Biochemist: The binder covers a mostly helical surface, part greasy and part polar, on a RelE/StbE family toxin from an unclassified Parcubacteria group organism.

The target is: MNIIVHPSFKKAYKKRIINNKKLAQKVDERVILFQTDPFHPLLKNHALTGKKQDQRAISATGDYRIVYAPLSDNRALLLDVGTHNQVY

The starting 73-residue minibinder is: MTKEEKIELFDEVMDFLAKHMGSKPKEAARIYKKMKKAGLEEEAGLFLHAHAYKDMEAKDKVRKKMEKWIAEN

Predicted structure:
């Protein structure tokens, strides 16, 4: 799985993740795992419901989620990162 | 680690970031673990971040920190 980083993901990462080094490392580890095996059981990859067309979420650590949109040609657009309440 | 072994790991890390940022996630994970085994916890985090997001600032920080690590006794 190849990733593309949307500006919204960069903004969320800077606001919510970057200042906690342990959290940032875990988030980045899960991005690498997602690239290797996007449906690895640890990721709990699932479709979002309601307002989110063709968006999915994966679990990072604890309550943290990474939101993405699947694209063609084995690509994923990273859209958001944060706690469940922040991204849903 | 000998100085020669440190230089070898540095070259492997920087060559990978020069050629494969955003790709080859299994090889990225292998290099990440190798860096952590060498005691490079902070540098490994920067390496992973640089690779995952194609972050050139993080790549430059990896280079600078590993250059210092090689220069240490």
């Amino acid at each position: 799985m190849n990733i593309i980083v949307h500006p919204s993901f960069k903004k969320a990462y800077k606001k919510r993740i970057i200042n906690n080094k342990k959290l940032a490392q875990k988030v980045d580890e899960r991005v690498i795992l997602f690239q290797t095996d996007p449906f690895h059981p640890l990721l709990k990859n699932h479709a979002l419901t309601g307002k989110k067309q063709d968006q999915r979420a994966i679990s990072a650590t604890g309550d943290y989620r990474i939101v993405y949109a699947p694209l063609s040609d084995n690509r994923a657009l990273l859209l958001d990162v944060g706690t469940h309440n922040q991204v849903y | 680690m000998t100085k020669e072994e440190k230089i070898e790991l540095f070259d492997e890390v920087m060559d990978f970031l020069a050629k494969h940022m955003g790709s080859k996630p299994k090889e990225a994970a292998r290099i990440y673990k190798k860096m952590k085994k060498a005691g490079l916890e902070e540098e490994a985090g920067l390496f992973l971040h640089a690779h995952a997001y194609k972050d050139m600032e993080a790549k430059d920080k990896v280079r600078k920190k590993m250059e210092k690590w090689i220069a240490e006794n």

How are its variants judged?

Structural biologist: Every structure and every verdict on binding here comes from computation, not experiment.

Biochemist: What do A29L, K59Q and D60E do to the binder? A29 in helix 2 grazes target I32; the others, in helix 4, make no lasting contact.

Structural biologist: The design ranks far worse, with no reliable placement on the target. Those sparse starting contacts don't explain why.

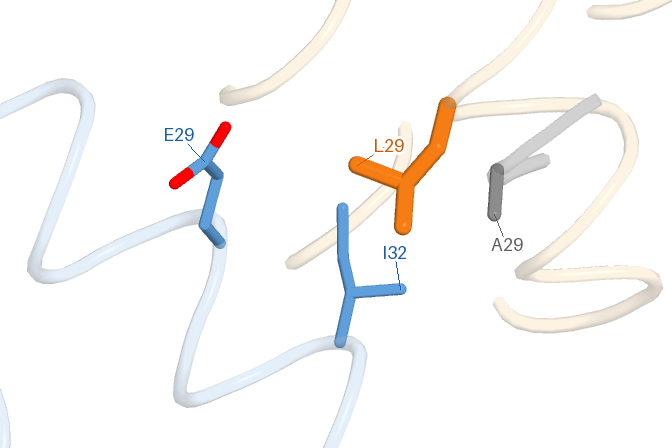
A29L near target E29 and I32, with the old side chain gray, the new one orange and target residues blue. Dashes in these pictures mark polar contacts in a single prediction; only those that persist from model to model count as bonds in the text.

Biochemist: What about E41S with Y53R, in helix 3? E41 brushes target Q25, while Y53 lies against target F9, Y13, D28 and V31 and hydrogen-bonds to D28.

Structural biologist: The predicted effect is strongly negative, and no convincing complex emerges. Arginine may be a poor substitute for a ring on that largely hydrophobic patch.

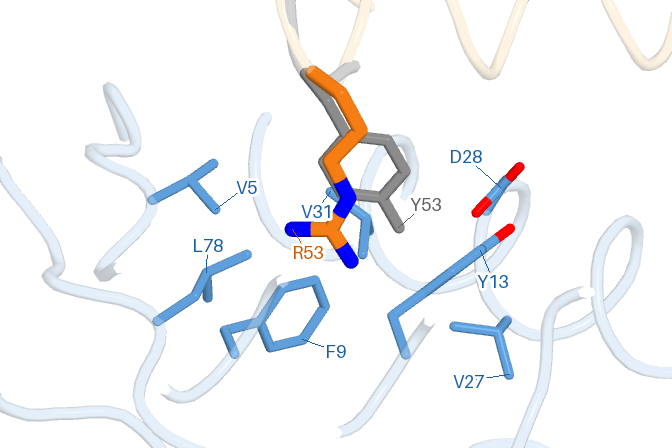
Y53R overlaid on the earlier pose, near target F9, Y13, D28 and V31.

Biochemist: And E41M with Y53D, at the same positions?

Structural biologist: That comes out far behind in the prediction, again without a dependable pose. Aspartate would remove the ring and put negative charge near target D28, plausibly harming both packing and electrostatics.

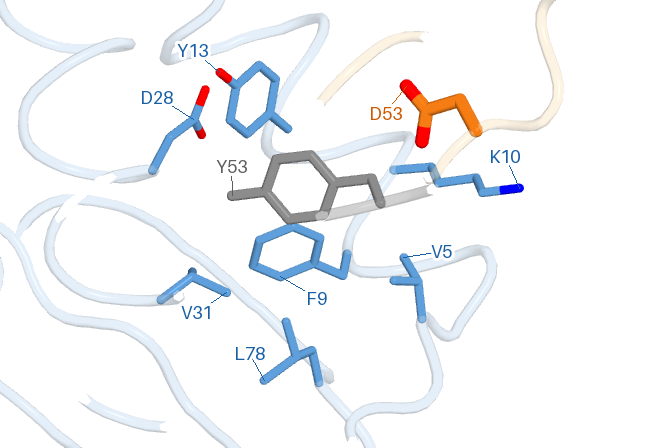
Y53D overlaid on the earlier pose, near target F9, Y13, D28 and V31.

Biochemist: Suppose K59Q and D60E accompany A52L. In helix 3, A52 only skims target I3, V31, I32 and Q35.

Structural biologist: The modelled interaction gets stronger, making this the best design so far. L52 nestles against target D28, V31 and I32, probably filling space that alanine leaves empty. Binder K36 gains a salt bridge to target E29, and E41 a hydrogen bond to target Q25, though H51 and Y53 lose some packing. Q59 and E60 make no steady contact.

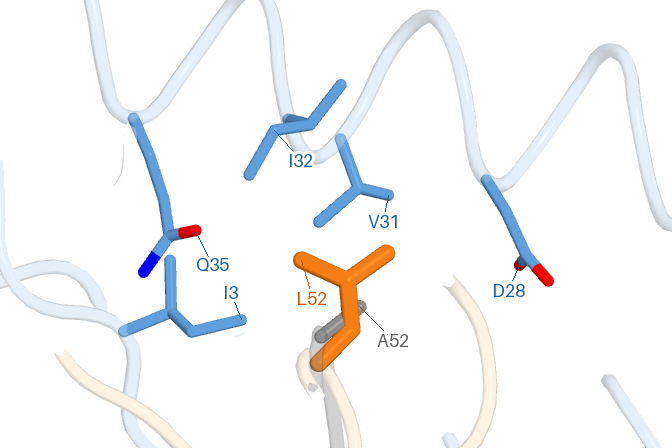
A52L beside target D28, V31 and I32.

Biochemist: On that background, how do E41D, E42D and H51Y fare? E41 has that hydrogen bond, E42 forms a salt bridge with target K21, and H51 hardly reaches target I32 and Q35.

Structural biologist: They rank better, and all three are kept. Y51 rests on target I32 and hydrogen-bonds to Q35, so its longer reach may help. Binder G22 and D41 make backbone hydrogen bonds with target Q35 and Q25, respectively. D42 loses the salt bridge, and binder K36 switches from target E29 to Q25.

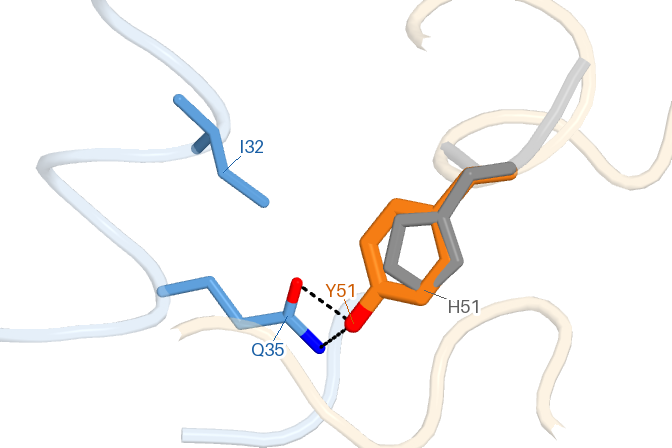
H51Y beside target I32 and Q35.

Biochemist: What of S23E and P25A? S23, in a loop, brushes target Q35; P25, in helix 2, sits against target I32, Q35 and T36.

Structural biologist: This design is much less likely to bind, by the model. A25 retains only target Q35, E23 has no steady partner, and binder G22 loses its hydrogen bond. Proline's rigid ring may both supply packing and position the loop.

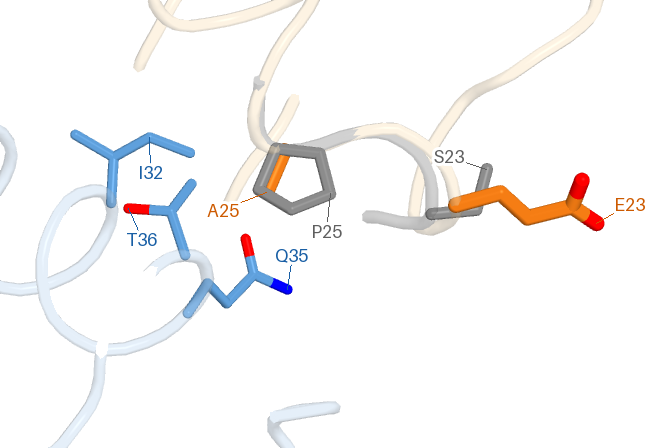
P25A and S23E near target I32, Q35 and T36.

Biochemist: How about K26H with Y53H? K26 leans on target T36, and Y53 now covers target V5, F9, Y13 and D28, still bonding to D28.

Structural biologist: It ranks far worse, and the complex can't be placed with confidence. Histidine's smaller ring may not match tyrosine's fit, though K26H could contribute.

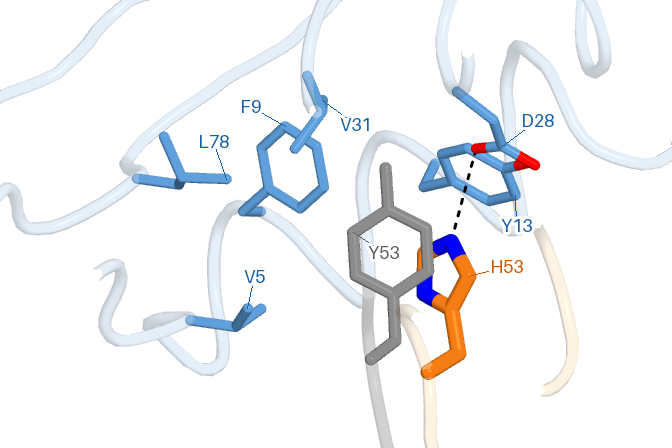
Y53H near target V5, F9, Y13 and D28.

Biochemist: And Y32M with D41F? Y32 in helix 2 both packs against and hydrogen-bonds to target E29; D41 has its backbone bond with target Q25.

Structural biologist: The modelled interaction gets much weaker. M32 keeps the packing but lacks a hydroxyl for the bond, and F41 scarcely meets target Q25. Binder K36 swings back to target E29. The lost hydrogen bonds are a plausible cause.

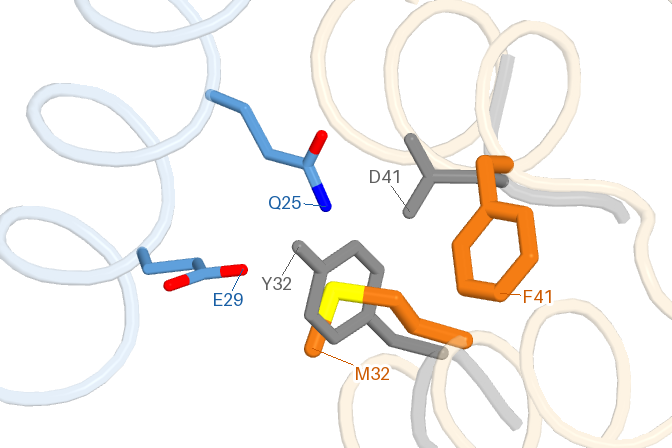
Y32M and D41F near target Q25 and E29.

Biochemist: Consider G22A, G45A and L52I. G22 bonds to target Q35, G45 in helix 3 grazes target Q25 and D28, and L52 contacts target D28, V31 and I32.

Structural biologist: They come out far behind in the prediction. I52 keeps leucine's partners and A45 meets target Q25, but A22 loses contact, and binder K36, D41 and Y51 lose hydrogen bonds. The loop may need a backbone shape that glycine adopts more easily.

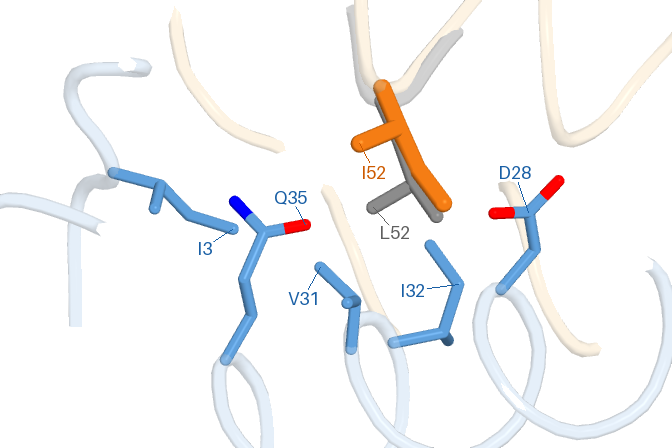
L52I beside target D28, V31 and I32.

Biochemist: What if L52I comes with Y32N and L48H? Y32 holds target E29, while L48 in helix 3 spans target D28, E29 and I32.

Structural biologist: The predicted effect is negative. I52's partners are unchanged, but N32 loses contact and H48 keeps only target I32. Binder H49 loses its bond to target D28, and K36 again trades target Q25 for E29. The more polar replacements probably cover this helix less well.

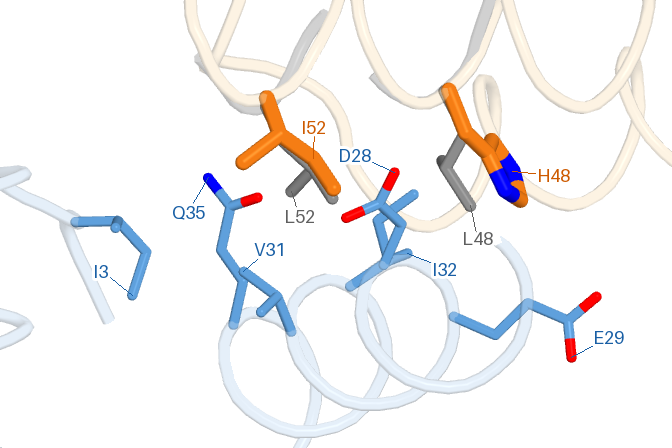
L52I and L48H near target D28, E29, V31 and I32.

Biochemist: How does A29L do alongside G45N? A29 only grazes target I32, and G45 target Q25 and D28.

Structural biologist: This pair is more likely to bind, by the model, and joins the best design so far. L29 settles on target I32, while N45 packs and hydrogen-bonds with target Q25. Filling those gaps apparently outweighs binder K26 losing target T36, and K36 and D41 losing their bonds to target Q25. So leucine at 29 is tolerated in this setting.

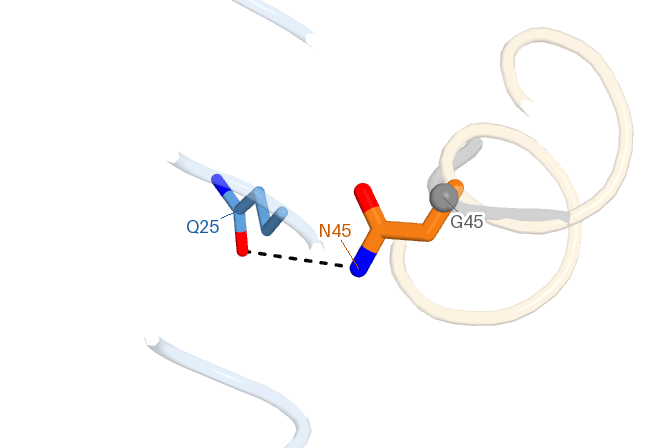
G45N beside target Q25.

Biochemist: Then I7K with L29Y? I7 in helix 1 has no lasting target contact, and L29 sits on target I32.

Structural biologist: The design comes out ahead in the prediction, and both carry forward. Y29 stays on target I32, perhaps covering it more broadly, while K7 has no steady partner. Binder K26 regains target T36 as P25 loses it. The contacts don't settle which substitution helps.

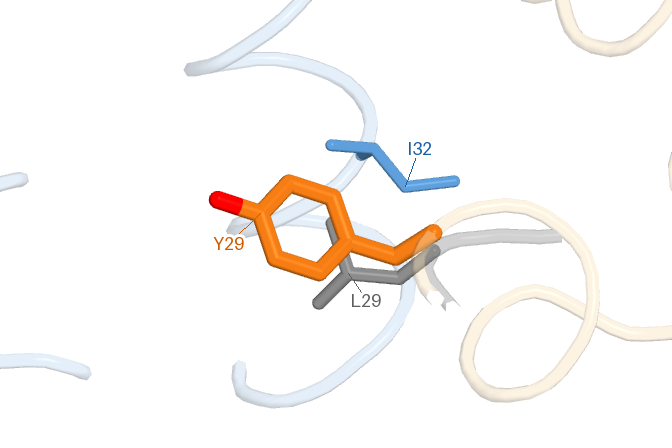
L29Y beside target I32.

Biochemist: What about Y51F and Q59E? Y51 lies against target I32 and Q35, hydrogen-bonding to Q35; Q59 has no regular contact.

Structural biologist: The modelled interaction gets weaker. F51 keeps only target I32, and E59 remains unengaged. Binder G22 also loses target Q35, although K36 regains Q25. Tyrosine's hydroxyl probably helps secure this edge.

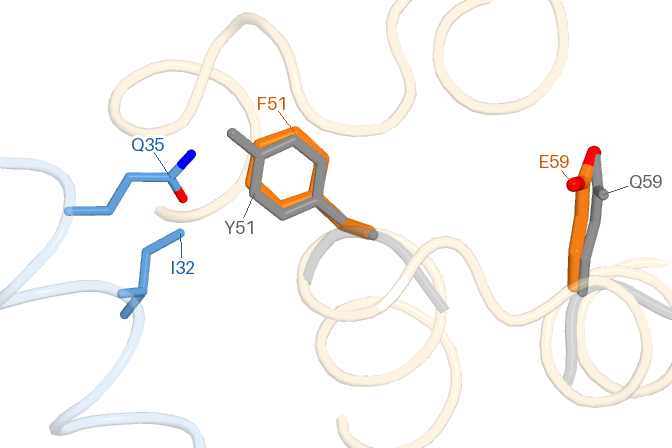
Y51F and Q59E, with target I32 and Q35.

Biochemist: And N45D, L48P and L52Y? N45 rests on target Q25, and the leucines together cover target D28, E29, V31 and I32.

Structural biologist: That ranks far worse, with no trustworthy pose. Proline may disrupt helix 3, tyrosine may crowd the interface, and aspartate adds charge near an acidic patch; their effects can't be separated.

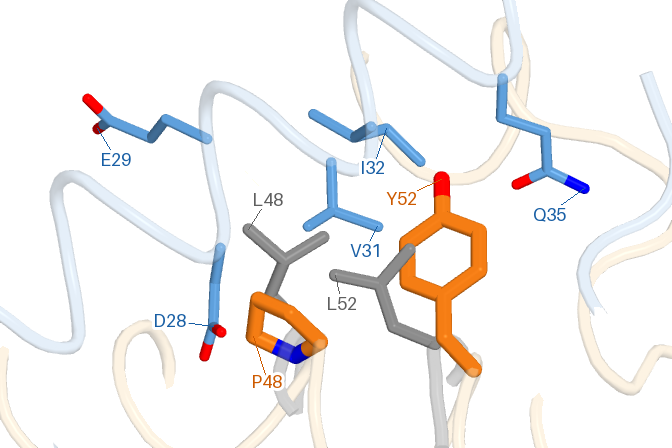
L52Y and L48P overlaid on the earlier pose, near target D28, E29, V31 and I32.

Biochemist: How about D42E with L52I? D42 just brushes target K21, and L52 has its usual partners, target D28, V31 and I32.

Structural biologist: The predicted effect is strongly negative. Both replacements keep those contacts, and binder Y53 gains target V5, but Y51 loses target Q35. Isoleucine, branched close to the backbone, may nudge its neighbors. Every design containing I52 falls behind, though it is never tried alone.

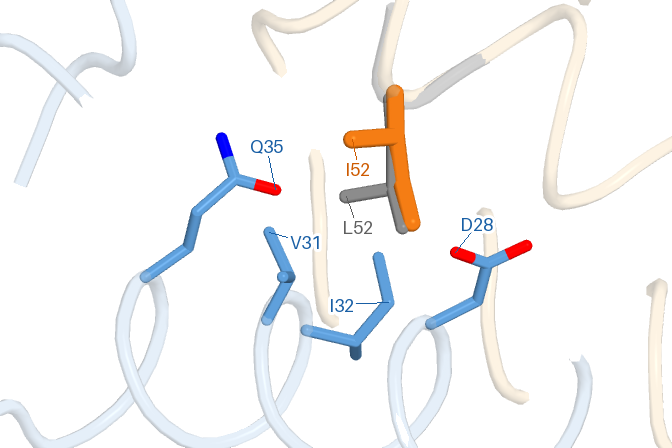
L52I beside target D28, V31, I32 and Q35.

Biochemist: What do H49Y and Y53W do? H49 in helix 3 rests on target Y13 and hydrogen-bonds to Y13 and D28. Y53 covers target F9, Y13 and D28, also bonding to D28.

Structural biologist: The design is much less likely to bind, by the model. W53 keeps that bond and reaches target V5, V31 and L78, and binder Y32 gains a bond to target Q25. But Y49, against target Y13 and I18, loses both hydrogen bonds, and binder Y51 loses target Q35. Extra bulk seemingly can't replace well-placed polar contacts.

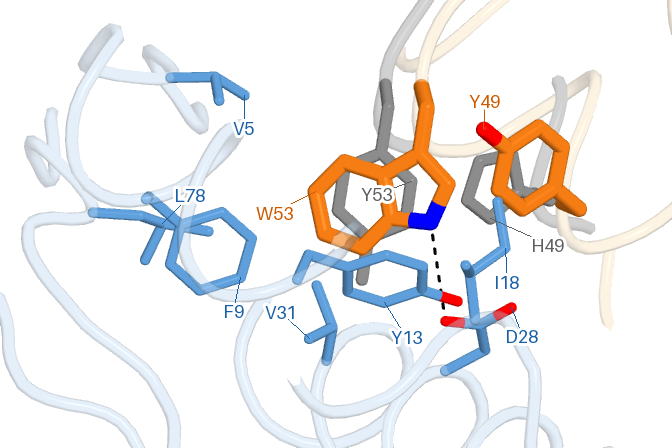
Y53W and H49Y near target V5, F9, Y13, I18, D28, V31 and L78.

Biochemist: Which design is best overall?

Structural biologist: The one carrying I7K, A29Y, E41D, E42D, G45N, H51Y, A52L, K59Q and D60E. It ranks far better than the start, with a confidently predicted interface.

Its sequence is: MTKEEKKELFDEVMDFLAKHMGSKPKEAYRIYKKMKKAGLDDEANLFLHAYLYKDMEAQEKVRKKMEKWIAEN

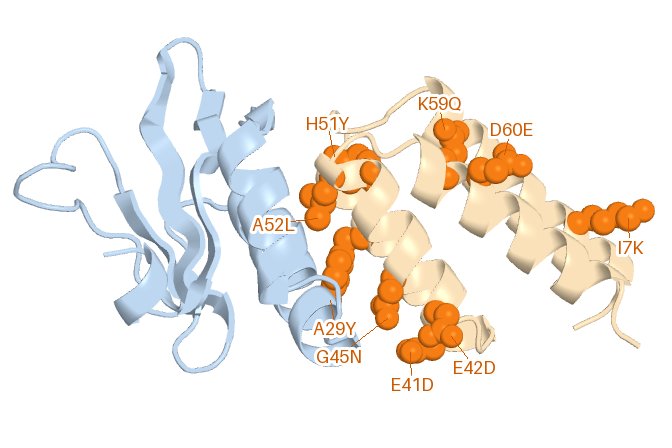
The whole final complex, with the target pale blue, the binder pale orange and side chains that differ from the start as orange spheres.

Biochemist: So what does this target want from a binder?

Structural biologist: The predictions favor nonpolar cover for target V31 and I32, supplied by binder L48, L52, Y29 and Y51. Around that, they favor precise polar partners: Y53 and H49 bonding to target D28 while packing against Y13, Y32 bonding to target E29, and Y51's hydroxyl and G22's backbone holding target Q35. Binder N45, P25 and K26 cover target Q25, Q35 and T36, respectively.

They disfavor replacing Y53, putting isoleucine at 52 or proline within helix 3, altering the G22-to-P25 stretch, and giving up the hydrogen bonds of binder Y32, H49 or Y51. Since substitutions always come in groups, each individual preference remains an inference.